Substitutions in a nanobody against a Lachnospiraceae cobalt transporter

A tyrosine, the only one in the target sequence, sat on a helix at the site studied here, among leucines, polar residues and charges of both signs. The target was a cobalt transporter from Lachnospiraceae, possibly just one domain of it, and the binder was a 114-residue nanobody. All structures and outcomes were computed, with effects on binding inferred from modelled complexes and never measured.

Target sequence: MHLVHDENGNLIVHGDHNHEDHHDHTHHHEPKDENLAVLTYMLQHNEHHATELVQMAEKLEKEGFSDTAAEIREGVENFHKANAHLKKALEALNK

Starting nanobody: QVQLVESGGGLVQAEGSLRLSCLVSGDVGSIYILGWYRQAPGKQREFVARISDSDTIGYADSVRGRFTISKDNSKKTLYLQMGSLQPEDTAVYYCRLITGGLYWGQGTQVTVSS

Structure prediction before any mutation:
């Protein structure tokens, strides 16, 4: 996991090499911005995983694995609960 | 690529009004927080207003009651309606987006003459 600034000073996470070679000292390097970038990245990925798990549960139910699908759906509910906490943390940290 | 483009800045007399817009383009995914910041000459960038995906709104004390933040999700556009403008509001205004990273617009100049 890597934090990078693009040519406009945006702080993004991971190995996407768009704008990777431009460093601008516009005073965007605040300690809380690094934590915000990591937290919002993780929240976005958790939301994506929850969506994929819903799709998997639907597929498994159609294939006759209803008990397995039910357990996955319980996992999705737990993702939603966790993501709600992460959103509150994100809003509090951004103040 | 994610891009933020501000518009609506300009020169206005004291007590006047302006409406700033910020167009969000690109593959942004979930938008968690949108906000406005400003930077006056010789000063650090300061918070102005924010709105979350749950429509929780916050304002800096210096603008509360005079500025209104809003968004139009269908147009992916953030707005700042600025009323009762004073010379102290003169600054470059920046849009900020929190989605899967932290993004800034290029800024739009607002100049309030006395």

Numbering ran sequentially along each chain, without any antibody scheme. Every substitution was in the nanobody, and each mutant was built on, and compared with, the best design so far. At first that was the starting nanobody, for which no reliable binding pose was predicted.

The first mutant, p.Gly101Lys in CDR3, was predicted to be harmless but no help. It put a long, positive side chain where there had been none, yet the nanobody still had no dependable position on the target. The starting design was retained.

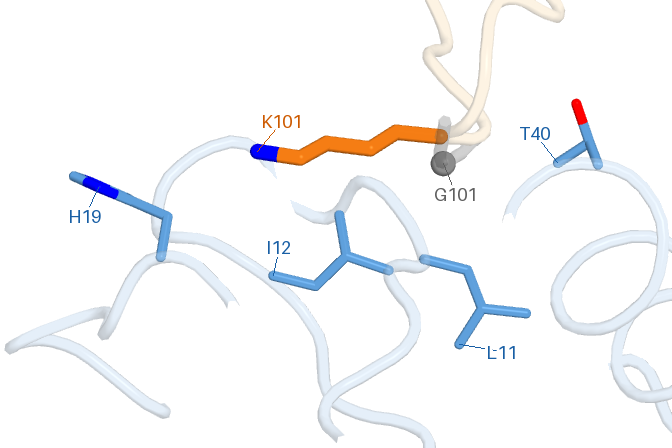
The p.Gly101Lys substitution with target Leu11, Ile12, His19 and Thr40, the old side chain in gray, the new in orange and target residues in blue. These views use one predicted model apiece and draw its polar contacts as dashes; only those that persist from model to model count as bonds in the text.

Combining p.Thr99Ile and p.Gly101Ala in CDR3 was expected to leave affinity about the same. The pair made the loop more hydrophobic and probably a little stiffer, but the pose remained uncertain, and neither substitution was kept.

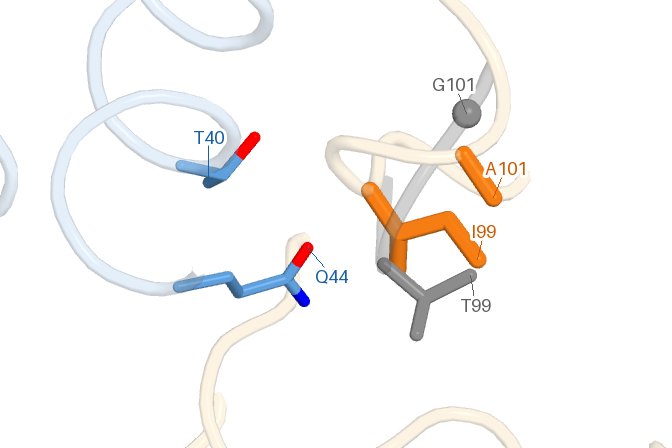
The p.Thr99Ile and p.Gly101Ala pair with target Thr40 and Gln44, the old binder overlaid on the new pose.

In CDR1, p.Ser30Asn came out level by the score. Trading a small hydroxyl for a somewhat larger amide preserved the polar character of the position and produced no trustworthy contacts. Binder Ser30 stayed.

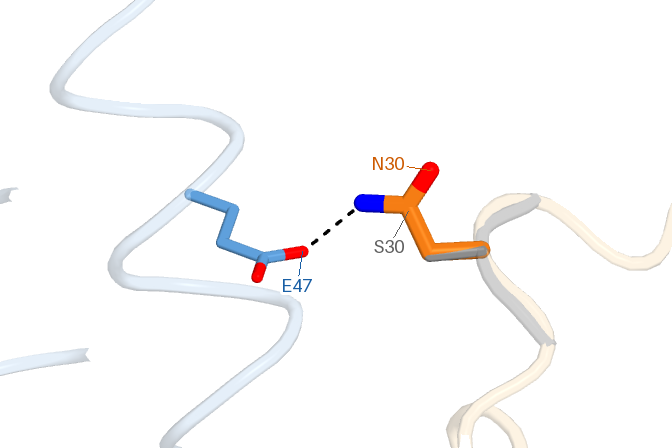
The p.Ser30Asn substitution with target Glu47.

The CDR3 pair p.Ile98Asn and p.Leu102Glu gave a predicted loss and was dropped. Two hydrophobic side chains became polar, one of them charged, which may have removed surface useful for packing. Without a reliable pose before or after, that was only a guess, and the two effects could not be separated.

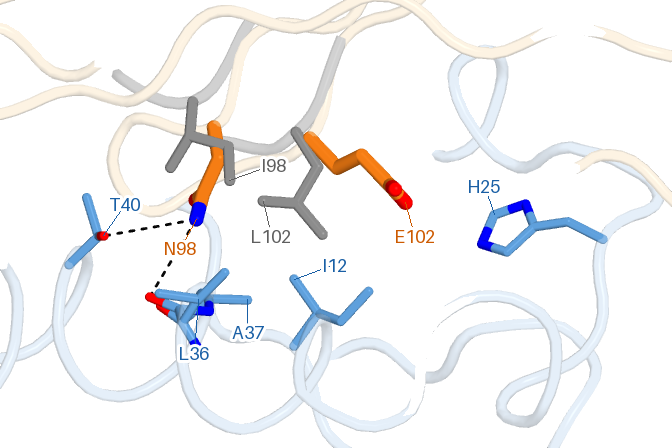
The p.Ile98Asn and p.Leu102Glu pair with target Ile12, His25, Leu36, Ala37 and Thr40, the old binder overlaid on the new pose.

With p.Gly100Arg, also in CDR3, the nanobody was expected to have reduced affinity. Glycine fits tight spaces and allows backbone angles that other residues disfavor, and a bulky arginine could have cost either property. The models were too uncertain to say which, and the glycine was retained.

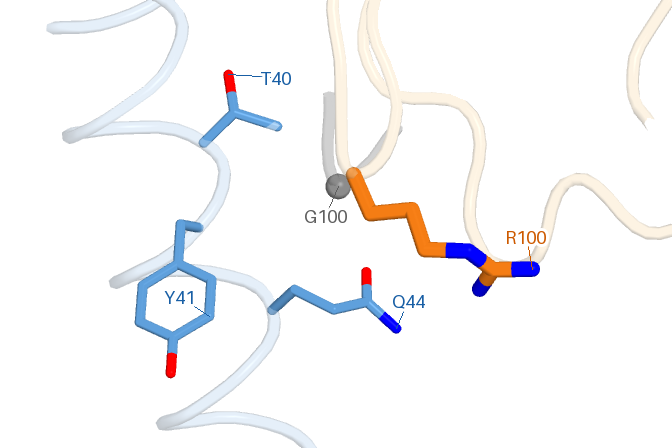
The p.Gly100Arg substitution with target Thr40, Tyr41 and Gln44.

A mutant carrying p.Thr56Arg in CDR2 and p.Arg96Ile in CDR3 was inferior by the score. It added a positive charge to one loop and removed one from the other. No credible pose was available to show which change mattered, and both were discarded.

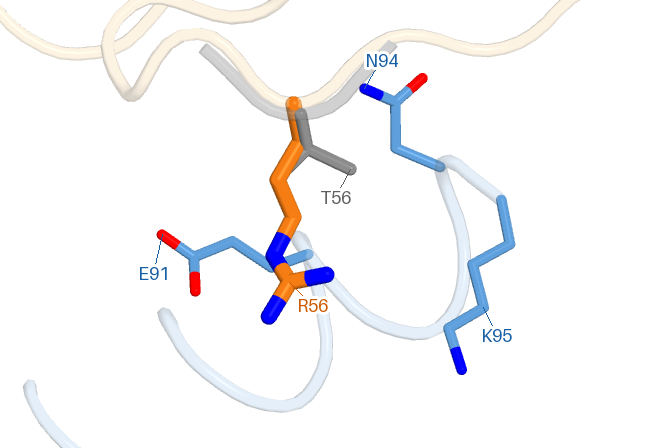
The p.Thr56Arg substitution with target Glu91, Asn94 and Lys95, the old binder overlaid on the new pose.

At the end of CDR3, p.Tyr103Phe brought neither a predicted gain nor a loss. It removed the hydroxyl while preserving the aromatic ring, and the binding mode remained unresolved. The starting nanobody was still the best design so far.

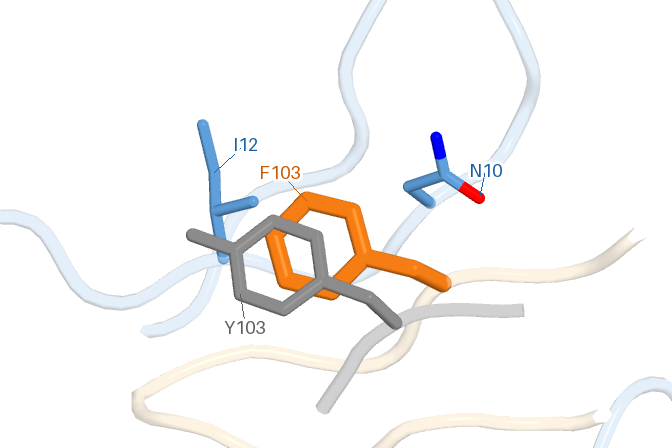
The p.Tyr103Phe substitution with target Asn10 and Ile12.

Together, p.Gly29Val in CDR1 and p.Gly100Glu in CDR3 were predicted to be harmful and were rejected. Both replaced flexible glycines, and no dependable contacts emerged. Since arginine at binder position 100 had also fared poorly, losing that glycine seemed a likelier problem than the sign of the charge, although the valine could have contributed.

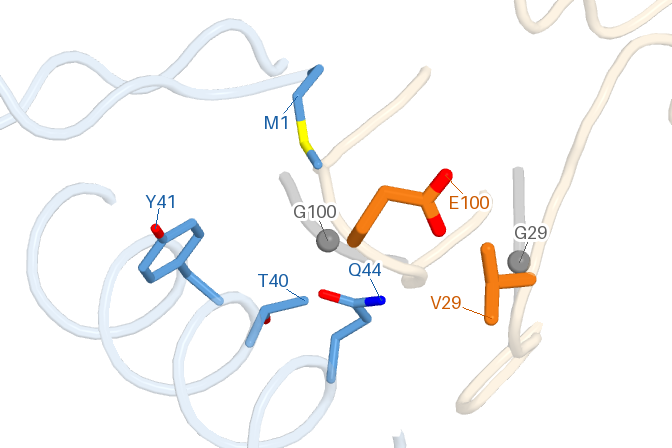
The p.Gly29Val and p.Gly100Glu pair with target Met1, Thr40, Tyr41 and Gln44.

The CDR3 substitutions p.Arg96Lys and p.Thr99Asn were predicted to stabilize the complex, and this mutant became the best design so far. A credible pose appeared, in which binder Lys96 formed a salt bridge with target Asp33 and binder Asn99 made a backbone hydrogen bond to target Gln44. Arginine is positive too, so charge alone could not explain the gain. The shape of the lysine or an altered loop conformation might have mattered, but neither substitution was tested alone.

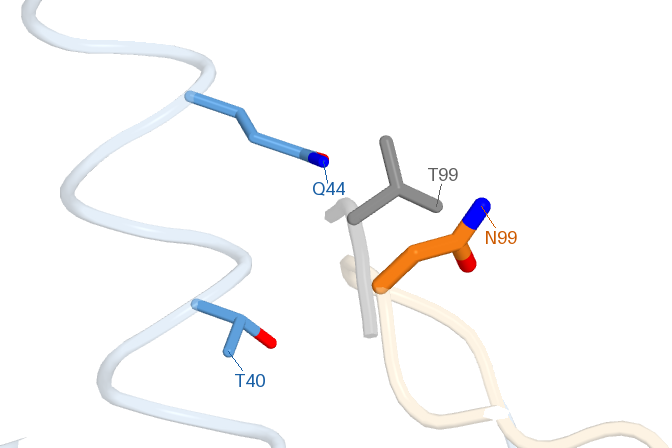
The p.Thr99Asn substitution with target Thr40 and Gln44.

On that background, p.Ile33Phe in CDR1 produced a large predicted loss. Binder Ile33 had packed against target Leu36 and Asn94, whereas with phenylalanine the nanobody no longer had a reliable pose. Both side chains are hydrophobic, so the likely trouble was shape, with a broad, rigid ring in a space suited to a compact, branched group. The isoleucine stayed.

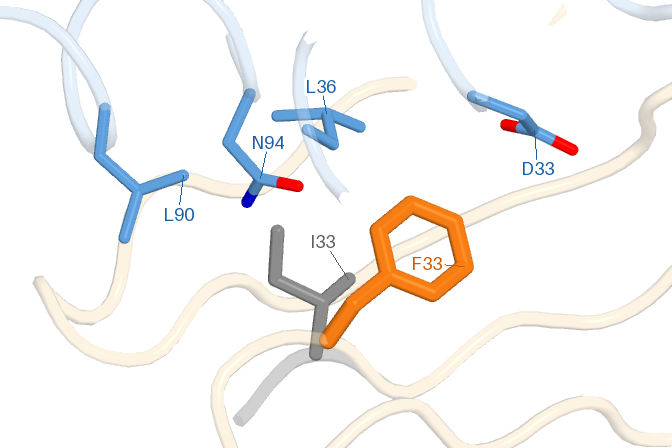
The p.Ile33Phe substitution with target Asp33, Leu36, Leu90 and Asn94, the mutant overlaid on the earlier design's pose.

In CDR2, p.Ser54Asn was expected to reduce affinity sharply. Binder Ser54 had only grazed target Lys87 and Glu91, yet asparagine left the whole pose in doubt. Such light contacts did not explain so large an effect, though the larger amide might have crowded the site or altered the turn of the loop. Serine was kept.

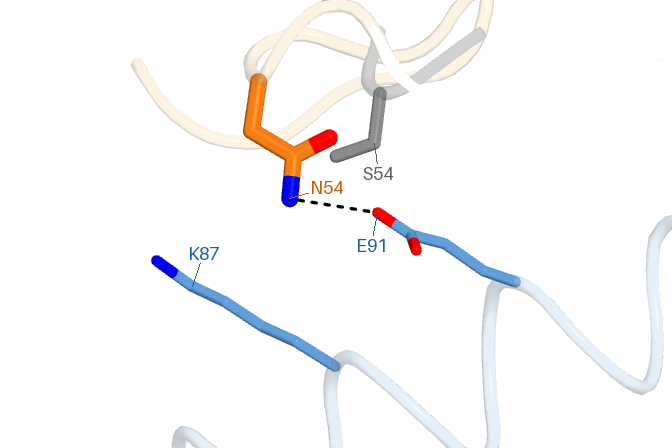
The p.Ser54Asn substitution with target Lys87 and Glu91.

The CDR3 mutant p.Tyr103Asp was about equal by the score and was not adopted. The tyrosine had rested against target Asn10, while the aspartate found no consistent partner. Also lost were the salt bridge from binder Lys96 to target Asp33, the backbone hydrogen bond from binder Asn99 to target Gln44, and the packing of binder Leu102 on target Ala37. The contacts did not explain the even result, a warning against treating any one modelled interaction as essential.

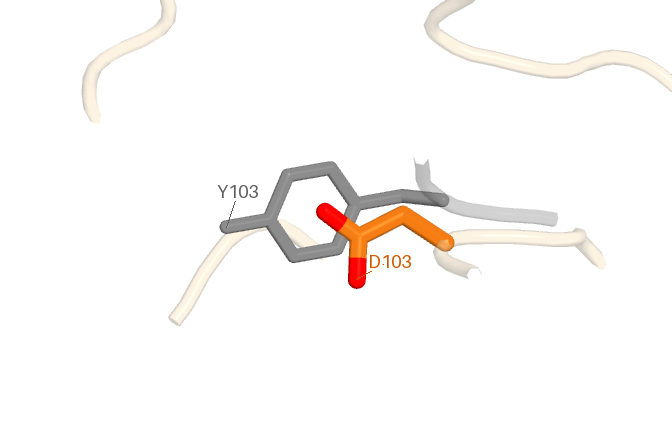
The p.Tyr103Asp substitution, with the old binder overlaid on the new pose and no target residue near enough to draw.

In CDR1, p.Ile31Tyr was expected to enhance affinity greatly, and it was carried into the best design so far. The isoleucine had packed against target Thr40 and Leu43. The tyrosine lay against target Leu43, Gln44 and Lys87 and preserved the backbone hydrogen bond to target Gln44. Elsewhere, binder Ser54 gained a hydrogen bond to target Lys87, while binder Leu102 lost its packing on target Ala37. The longer aromatic side chain probably helped by spanning more of the helical surface, since a ring can cover both a leucine and the nonpolar stems of glutamine and lysine.

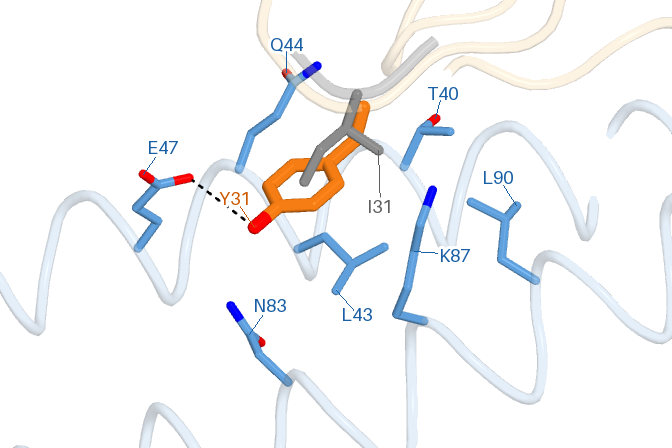
The p.Ile31Tyr substitution with target Thr40, Leu43, Gln44, Glu47, Asn83, Lys87 and Leu90.

Introducing p.Gly100Val into CDR3 was predicted to destabilize the complex severely, and it was discarded. The glycine had made a backbone-to-backbone hydrogen bond with target Val13 and another from its backbone to target Thr40. Valine gave up both and packed against target Tyr41 instead. Binder Ile33 also lost contact with target Leu90, and binder Asn99 lost its bond to target Gln44. Taken with the arginine and glutamate mutants, this suggested that a side chain here kept the loop backbone from settling close to the target.

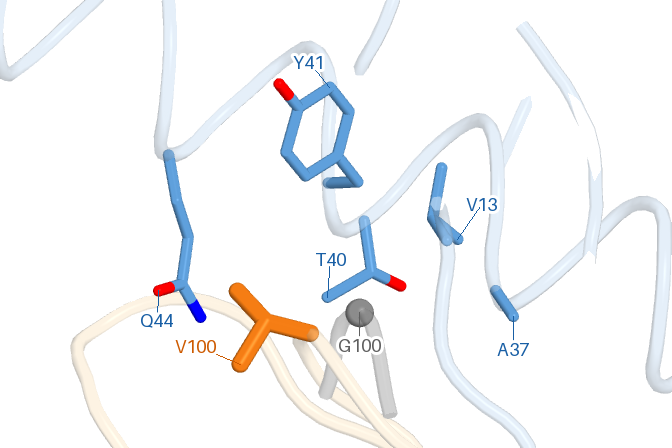
The p.Gly100Val substitution with target Val13, Ala37, Thr40, Tyr41 and Gln44.

The CDR2 substitution p.Ile57Ala was predicted to be harmless, without displacing the best design so far. Isoleucine and alanine alike only brushed target Asn94 and Lys95, although neighboring binder Thr56 stopped packing against target Glu91. The bulk at position 57 apparently contributed little at this edge of the interface.

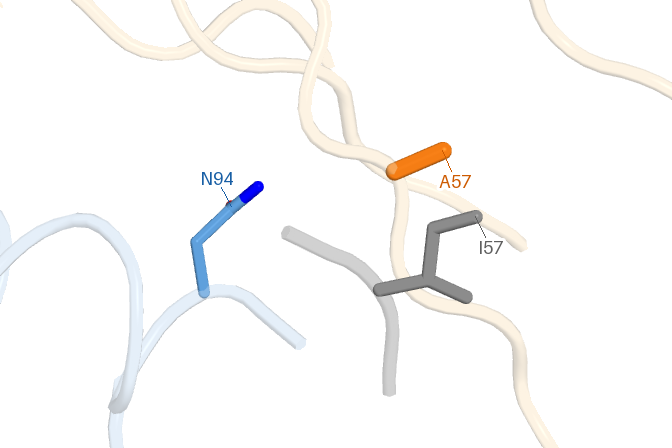
The p.Ile57Ala substitution with target Asn94.

The CDR1 mutant p.Tyr32Leu was inferior by the score and was set aside. Either side chain made only marginal contact with target Thr40. The differences lay in the neighbors, as binder Ser30 gained a backbone hydrogen bond to target Gln44 and binder Ile33 lost its packing on target Leu36. The tyrosine may therefore have served mainly to hold CDR1 in shape.

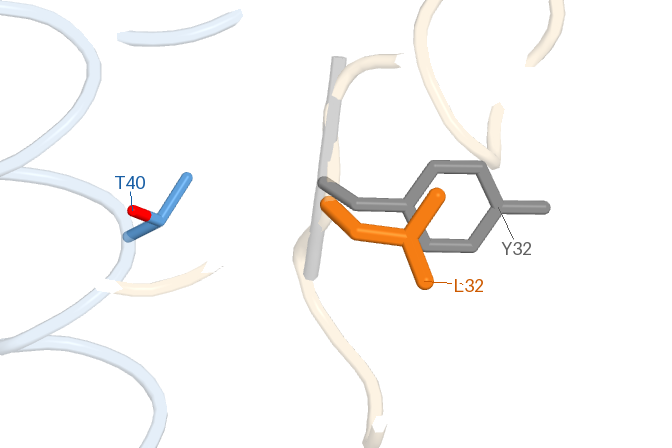
The p.Tyr32Leu substitution with target Thr40.

With p.Leu102Phe in CDR3 came a predicted gain, and the mutant took over as the best design so far. The leucine had packed against target Leu11 and shared a backbone-to-backbone hydrogen bond with it. Phenylalanine instead lay against target Asp33 and Ala37 on the helix, and binder Asn99 lost its backbone bond to target Gln44. Alanine leaves room for a flat ring to approach a helix closely, and that packing plausibly outweighed the lost hydrogen bonds.

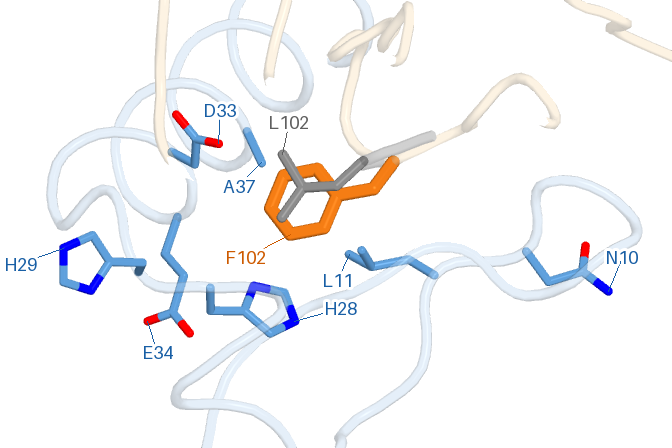
The p.Leu102Phe substitution with target Asn10, Leu11, His28, His29, Asp33, Glu34 and Ala37.

Pairing p.Gly29Ile in CDR1 with p.Ile98Val in CDR3 was predicted to be very harmful, and neither was kept. Binder position 29 went from skimming target Gln44 to packing against it, while the shorter Val98 held on to target Leu36 and Ala37 but no longer reached target Asp33. Binder Gly100 and Phe102 formed backbone-to-backbone hydrogen bonds with target Val13 and Leu11, respectively, and the phenylalanine also packed on that leucine. Binder Ser54 lost its bond to target Lys87. The new contacts evidently did not compensate, perhaps because of a stiffer CDR1 or thinner packing at position 98, but the two causes could not be separated.

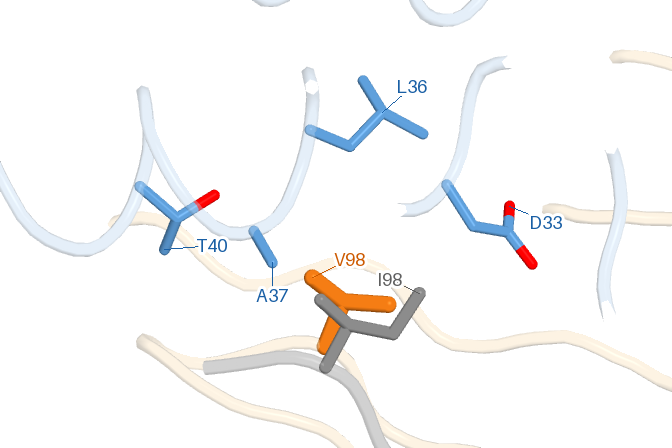
The p.Ile98Val substitution with target Asp33, Leu36, Ala37 and Thr40.

The best design overall carried p.Ile31Tyr, p.Arg96Lys, p.Thr99Asn and p.Leu102Phe. It was far superior to the starting nanobody by the score, although its predicted interface was only moderately certain.

Final nanobody: QVQLVESGGGLVQAEGSLRLSCLVSGDVGSYYILGWYRQAPGKQREFVARISDSDTIGYADSVRGRFTISKDNSKKTLYLQMGSLQPEDTAVYYCKLINGGFYWGQGTQVTVSS

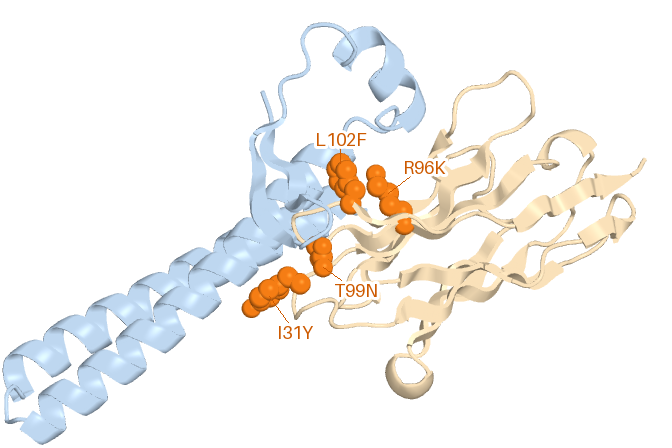
The whole final complex, with the target in pale blue, the binder in pale orange and side chains that differ from the start as orange spheres.

Against this target, the predictions favored well-fitted hydrophobic side chains on the helical surface. Binder position 31 suited a tyrosine, which in the final model covered target Leu43, Gln44, Glu47 and Lys87 and hydrogen-bonded to that glutamate. Position 33 suited a compact isoleucine against target Leu36, Leu90 and Asn94. Binder Ile98 and Phe102 shared target Asp33 and Ala37, with the isoleucine also reaching target Leu36, though position 98 was never changed alone. Position 100 favored glycine, whose backbone finally hydrogen-bonded to target His5 and Thr40.

Around that packing, the models favored polar partners. Target Asp33 took a salt bridge from binder Lys96 and a hydrogen bond from framework Tyr37, and framework Phe47 rested on target Glu30. In CDR2, Asp53 paired with target Lys87, and the small hydroxyl residues Ser52, Ser54 and Thr56 bonded to target Glu91, Lys87 and Glu91, respectively. Binder Arg50 and the Thr56 backbone bonded to target Asn94. Two like-charge pairs remained untested, binder Arg50 near target Lys32 and binder Asp53 near target Glu91.

The predictions argued against a side chain at binder position 100, phenylalanine at 33, asparagine at 54 and leucine at 32. Both mutants that replaced binder Gly29 also fared poorly, though each carried another substitution. Positions 57 and 103 appeared tolerant, but nothing tried there brought a predicted gain.